Walking a nanobody across an acidic, helical target

The target is a WXG100 family type VII secretion protein from Acetivibrio cellulolyticus, and the sequence here may be one domain of it. WXG100 proteins are small, helical proteins linked to a bacterial secretion system.

Target sequence: MLPPKRRINYSQVMNQVSSIRELSKNTNKVADNLDDVLVQTVKVWSGDASKEFKKQCGIMIEEIESTARKLSEIAGKIASAASDIEREDDAYERRYNDYIREQERRERERREKESKKAK

The binder is a nanobody, and we begin from this design.

Starting nanobody: QVQLVESGGGLVQAGGSLRLSCAASGRTFSIHVLGWFRQAPGKERESVAAISRRTGFTHYADSVKGRFTISRDNSKNTVYLQMNSLKPEDTAVYYCAALAYVESDGDGLSVYWGQGTQVTVSS

In silico complex, binder last:
């Protein structure tokens, strides 16, 4: 049975996941600020001069919100994958340790048999 | 296809109060800002108050600050205007307005208007 391969740093990965989630939140904050700008410009809603401005703000808000959702989704996928890998690596290490203990037991038995025959 | 229905208008004595409501309905829309406008006879329509659906951030016309309060109930797509200390100069038709994205309209954000509700303040 092969020894375990080098394990990734699961704690470091989860720290990076947290940073991505924070980036998603901060990205949504930008959309909040744009909505607040739309509120502050309410007095020009009935004029056509601001129609292109409202359209461009709307497009930016939708794009920003989409980006935040994608960041949150990516963070979740990375967290899930890291958790799966950690679980699999833990299980493999337990099986390898069991294998090593069994090999040591068999070697001890073989040596005991050889010692008895030499007498 | 955003439809806005106002209610709560009427006749009231100076110094009195009224509460306006506006419910938004329709298919496939995303409201960003809700607001109230008013138009007195012979005057242009003017903004009164607006509120962000997302954040609750508000803006008021100087003439109504301290007397009017805008609020929203996102679960009902409804905006309210609590009008206190009413004056005869507040007499107008009050319109609900929404800055909303409707997927089928293709223009991005557009302004949708209600039919209006009359508010009359007598001295």
């Amino acid at each position: 049975m092969l020894p375990p391969k080098r394990r990734i740093n699961y704690s470091q990965v989860m720290n990076q996941v947290s940073s991505i989630r924070e980036l998603s939140k901060n990205t949504n904050k930008v959309a909040d600020n744009l909505d607040d700008v739309l509120v502050q410009t309410v007095k020009v809603w009935s004029g056509d001069a601001s129609k292109e401005f409202k359209k461009q703000c709307g497009i930016m808000i939708e794009e920003i919100e989409s980006t935040a959702r994608k960041l949150s989704e990516i963070a979740g996928k990375i967290a899930s994958a890291a958790s799966d890998i950690e679980r699999e690596d833990d299980a493999y290490e337990r099986r390898y340790n069991d294998y090593i203990r069994e090999q040591e037991r068999r070697e001890r038995e073989r040596r005991e048999k050889e010692s008895k025959k030499a007498k | 296809q955003v439809q806005l229905v106002e209610s709560g208008g009427g006749l009231v004595q100076a110094g009195g109060s009224l509460r306006l409501s506006c419910a938004a309905s329709g298919r496939t829309f995303s409201i960003h800002v809700l607001g109230w406008f008013r138009q007195a006879p012979g005057k242009e329509r003017e903004s009164v108050a607006a509120i962000s659906r997302r954040t609750g951030f508000t803006h008021y016309a100087d003439s109504v600050k301290g007397r009017f309060t805008i609020s929203r109930d996102n679960s009902k797509n409804t905006v309210y205007l609590q009008m206190n200390s009413l004056k005869p100069e507040d007499t107008a038709v009050y319109y609900c307005a929404a800055l909303a994205y409707v997927e089928s309209d293709g223009d991005g954000l557009s302004v949708y208007w209600g039919q209006g509700t009359q508010v009359t303040v007598s001295s």

Numbering runs straight along each chain from its first residue, so it won't match the usual antibody schemes. Every structure and every outcome in this talk comes from computation; nothing was measured at the bench.

Let's look at how the starting design sits. It lies mostly against target helices, and the surface it meets has two characters. One is acidic: target D32, D35, D36, E62 and E65. Binder H32 hydrogen-bonds to D35, R54 forms salt bridges with D32, D35 and E65, and T55 hydrogen-bonds to D36. The other is greasy: target L38, V39, V42 and W45. Binder V33, F37, A50, L99 and V111 all lean on parts of it, while F57 lies over D36, V39 and Q40. Each design below changes the running best, and the starting nanobody holds that place first.

1. We open in CDR3 with V111->L. In the starting design, V111 rests against target W45 and K54. Scored the V111->L variant; verdict: beneficial, by prediction, and it becomes the running best. L111 keeps W45 and trades K54 for S46, while binder A50 now also touches V39 and W45. Leucine is a little larger than valine and just as apolar, so a fuller greasy contact around the tryptophan is a plausible reason.

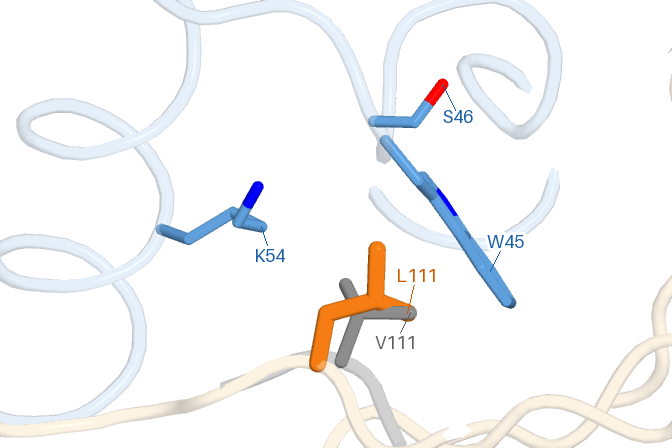
Close-up of V111->L, with the old side chain in gray, the new one in orange, and target residues W45, S46 and K54 in blue. These views use one predicted model apiece and draw its polar contacts as dashes; the text counts only contacts that most of the models share.

2. Next is CDR1, with L34->V. L34 sits at the edge of the interface, only just within reach of target W45. Incorporating L34->V is predicted not to alter affinity, and the running best stays put. V34 has the same marginal contact with W45. One apolar side chain replaces another where little touches the target, so a flat result is unsurprising.

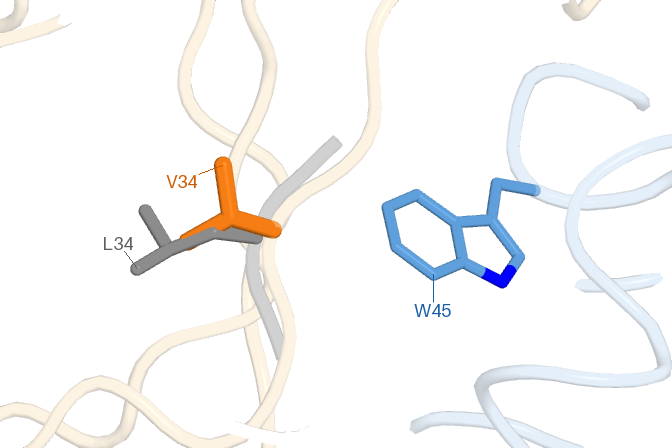
Close-up of L34->V, with target residue W45.

3. Now the acidic side, with R54->S in CDR2. R54 forms salt bridges with target D32, D35 and E65, and its side chain hydrogen-bonds to the backbone of N28. From what the model says, R54->S likely has no effect on binding, so it isn't carried forward. S54 keeps just one hydrogen bond, to D32. Losing three salt bridges at no predicted cost is striking. Perhaps these charge pairs contribute little overall, since arginine must give up water to form them, but the contacts alone can't prove that.

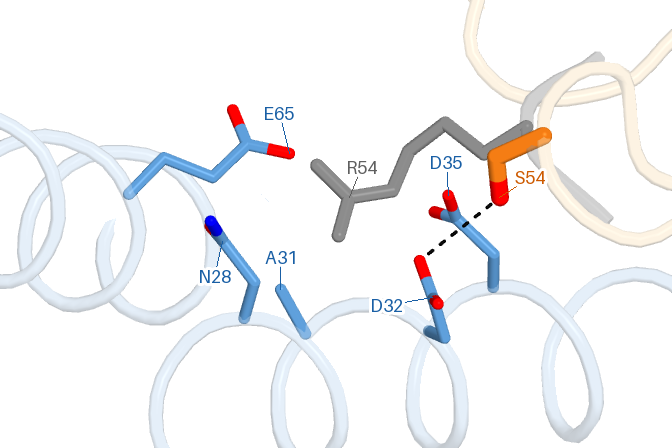
Close-up of R54->S, with target residues N28, A31, D32, D35 and E65.

4. Staying in CDR2, we try F57->M. The phenylalanine lies across target D36, V39 and Q40. Tried F57->M; binding to the target holds steady, per model, and the running best is unchanged. M57 still touches D36 and Q40 but lets go of V39. Around it, R54 comes against D35, T55 against D36, and H59 against V42. Methionine is also large and apolar, and those neighboring contacts may make up for what the ring gave.

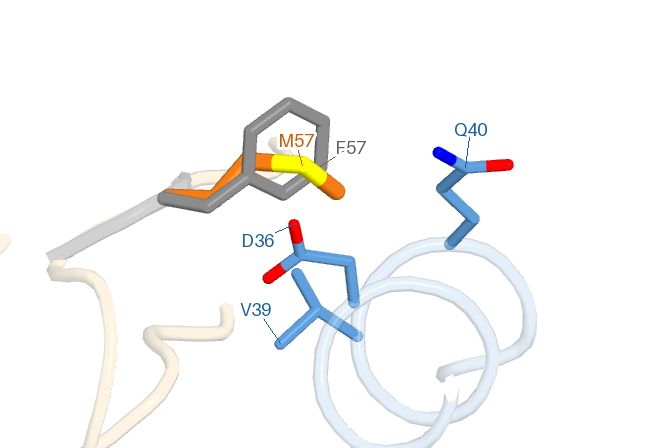
Close-up of F57->M, with target residues D36, V39 and Q40.

5. Back to CDR3 for Y101->H. Y101 hovers near target E62 without a firm contact. As for Y101->H, the binder ends up binding about as well as before, by prediction, and the change is dropped. H101 makes the same glancing approach to E62. Elsewhere, R54 loses its hydrogen bond to the backbone of N28. One loosely placed aromatic side chain has replaced another, which fits the lack of movement.

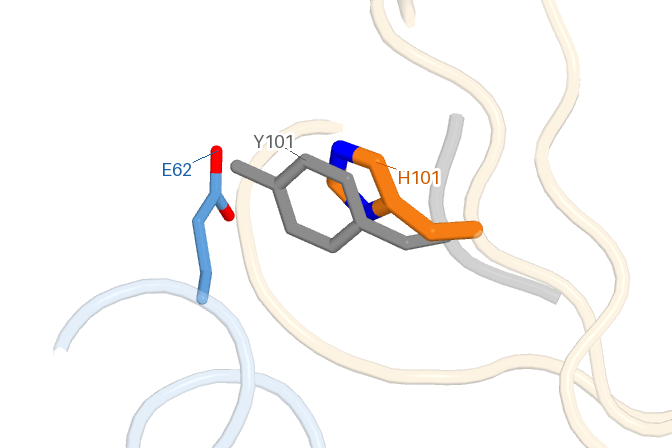
Close-up of Y101->H, with target residue E62.

6. A few positions along, the change is G108->S. G108 comes close to target K55 but hardly engages it. Introduced into the running best, G108->S produces no net change in predicted binding, so we keep the glycine. S108 finds no lasting partner on the target, and neighboring L109 loses its contact with K54. The serine adds a small polar group without giving it a job at the interface.

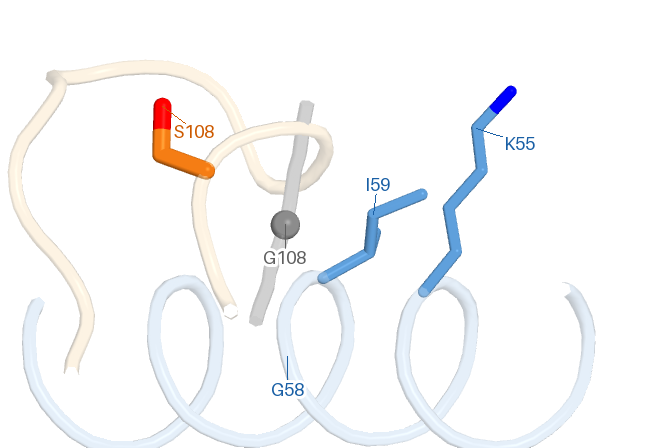
Close-up of G108->S, with target residues K55, G58 and I59.

7. Now S52->I, in CDR2. S52 is a small residue near target D35, D36 and V39, with only slight contact to each. Scored the S52->I variant; verdict: strongly detrimental, by prediction, and the running best stands. The model no longer settles on a trustworthy binding arrangement, so there are no new contacts to read. Isoleucine is bulky and apolar, and beside two aspartates its side chain can offer neither a hydrogen bond nor a charge. Either its size or its greasiness could be the trouble.

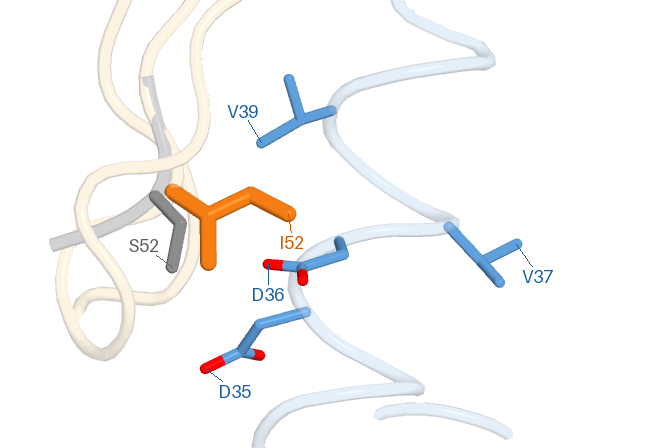
Close-up of S52->I, the variant laid onto the earlier design's pose, with target residues D35, D36, V37 and V39.

8. In CDR3 again, L109->Q. In the running best, L109 rests on target K54 and G58. Incorporating L109->Q is predicted not to alter affinity, and the leucine stays. Q109 has no steady contact of its own. The rest of the interface shifts: H32 loses its hydrogen bond to D35 but touches E62, Y101 reaches G58 and I59, and L111 leaves S46. The gains and losses may roughly cancel, with Y101 covering some of the surface the leucine left.

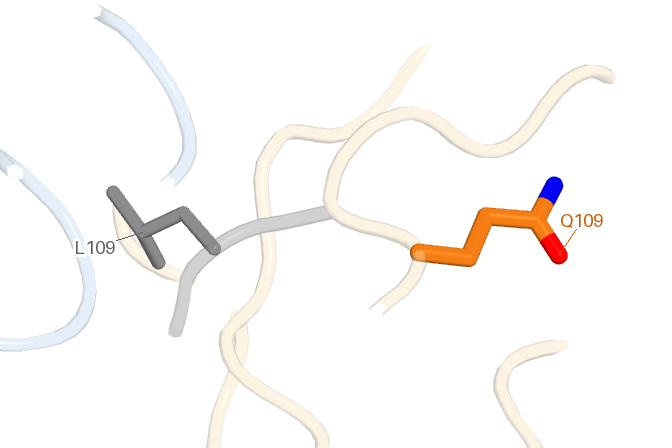
Close-up of L109->Q, the old binder laid onto the new pose, with no target residue close enough to be drawn.

9. We return to position 101, this time with Y101->L. The tyrosine is still only brushing target E62. From what the model says, Y101->L likely enhances binding, and this design becomes the running best, now carrying L111 and L101 together. L101 settles against G58 and E62. Elsewhere in CDR3, L109 adds contact with L38 and a backbone-to-backbone hydrogen bond with K54, while R54 loses its hydrogen bond to the N28 backbone. The compact, apolar leucine may suit this spot better than the tyrosine, but the contacts don't say whether its own touch or the shift around L109 matters more.

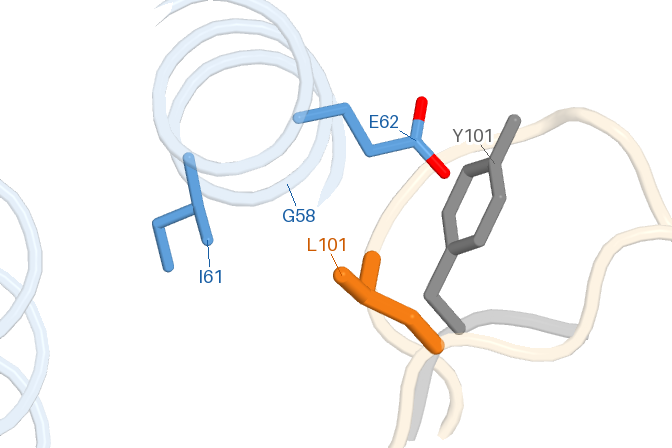
Close-up of Y101->L, with target residues G58, I61 and E62.

10. Back to the arginine in CDR2, with R54->K. R54 holds salt bridges to target D32, D35 and E65. Tried R54->K; binding to the target holds steady, per model, so the arginine remains. K54 keeps the positive charge but pairs with D32 alone. As with the serine at this position, fewer polar links bring no predicted penalty.

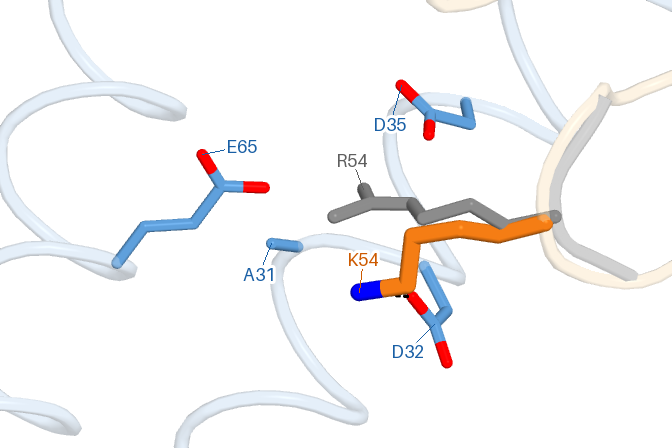
Close-up of R54->K, with target residues A31, D32, D35 and E65.

11. Over to CDR1, and H32->R. H32 hydrogen-bonds to target D35 and rests on D35 and I61. As for H32->R, the binder ends up binding better, by prediction, and the running best now carries R32, L101 and L111. R32 keeps its contact with D35 and I61 and adds salt bridges to D35 and E65. R54 gives up those same two partners and holds only D32. Histidine is mostly uncharged at neutral pH, so a full positive charge facing these acids is a likely reason for the gain.

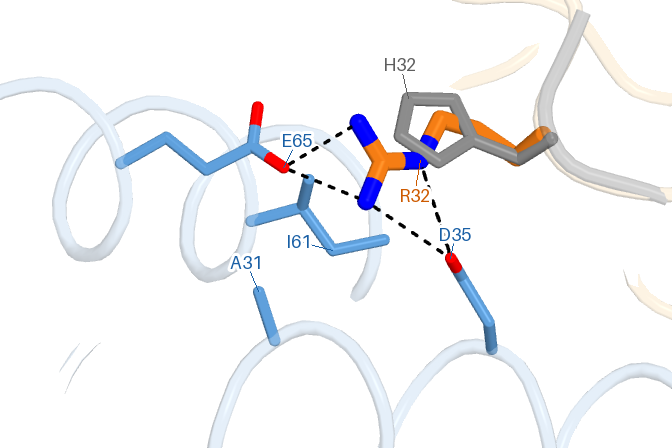
Close-up of H32->R, with target residues A31, D35, I61 and E65.

12. Position 57 comes round again, with F57->Y. The phenylalanine covers target D36, V39 and Q40. Introduced into the running best, F57->Y produces no net change in predicted binding, and we keep F57. Y57 holds all three contacts and adds a hydrogen bond to Q40. The ring is preserved, and the extra bond may be offset by the cost of taking a hydroxyl group out of water.

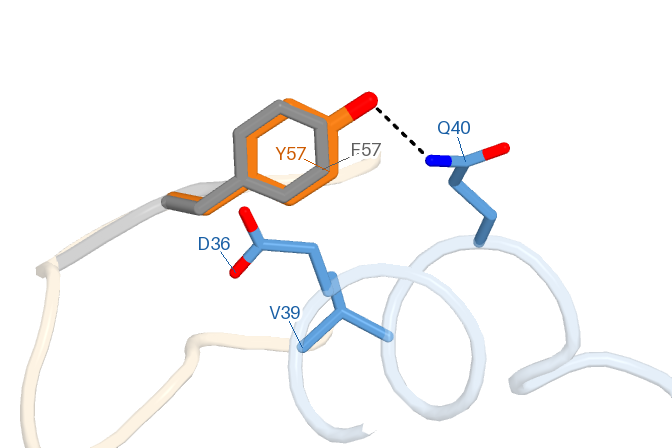
Close-up of F57->Y, with target residues D36, V39 and Q40.

13. S52 gets a second look, with S52->Q. As before, the serine sits close to target D35, D36 and V39 without gripping them. Scored the S52->Q variant; verdict: inconsequential, by prediction, and the serine stays. Q52 touches D35 and V39 and hydrogen-bonds to D36 and to the backbone of D32, while T55 loses its own hydrogen bond to D36. So a larger side chain is tolerated here when it is polar, though part of what it gains seems to be taken from its neighbor.

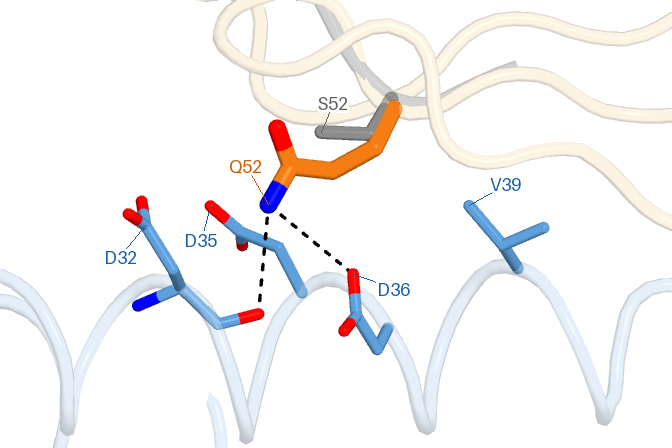
Close-up of S52->Q, with target residues D32, D35, D36 and V39.

14. Then L101->A, which trims the leucine that rests on target G58 and E62. Incorporating L101->A is predicted not to alter affinity, so L101 is retained. A101 has no steady contact with the target. That is informative: the leucine's own touch may not be what helped earlier, and losing the bulky aromatic ring may have mattered as much. The contacts don't settle it.

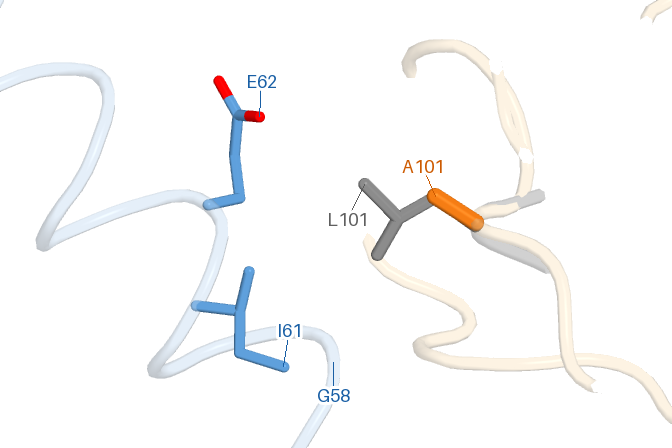
Close-up of L101->A, with target residues G58, I61 and E62.

15. At position 57 once more, we try F57->S, which removes the ring lying over target D36, V39 and Q40. From what the model says, F57->S likely has no effect on binding, and F57 stays. S57 barely reaches those three residues. In compensation, perhaps, R54 regains a salt bridge to E65, H59 hydrogen-bonds to Q40, and the backbone of T58 does too.

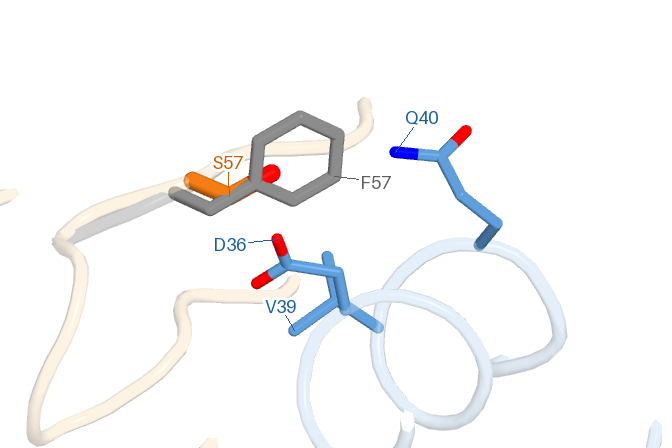
Close-up of F57->S, with target residues D36, V39 and Q40.

So the overall best is the design from paragraph 11, with V111->L, Y101->L and H32->R together. It is predicted to bind far better than the starting nanobody, in a pose the model is confident about.

Final nanobody: QVQLVESGGGLVQAGGSLRLSCAASGRTFSIRVLGWFRQAPGKERESVAAISRRTGFTHYADSVKGRFTISRDNSKNTVYLQMNSLKPEDTAVYYCAALALVESDGDGLSLYWGQGTQVTVSS

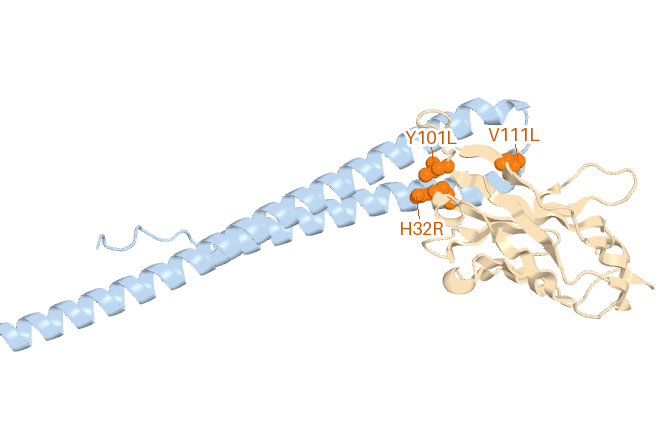
The whole final complex, with the target in pale blue, the binder in pale orange, and the side chains that differ from the start as orange spheres.

What does this target want from a binder? The predictions favor a positive charge at binder position 32, facing target D35 and E65, where arginine does better than histidine. They favor a well-filled apolar contact at position 111, against target W45, where leucine does better than valine. At 101, leucine is preferred to tyrosine, histidine brings nothing, and alanine does about as well as leucine, so a small or compact apolar residue seems enough.

Other positions are more forgiving than their contacts suggest. Position 54 accepts arginine, lysine or serine, and 57 accepts phenylalanine, methionine, tyrosine or serine, with no predicted change. L109 can become glutamine at no predicted cost, though that was seen before L101 and R32 were in place. V33, F37, A50 and L99 line the greasy patch in the model, but none was varied, so their importance is untested.

The thing to avoid is a bulky, apolar side chain at position 52, beside D35 and D36. Serine and glutamine are both tolerated there, while isoleucine is predicted to cost the design its binding pose. And the broader lesson is not to count contacts: several changes here gained or lost hydrogen bonds and salt bridges without moving the prediction at all.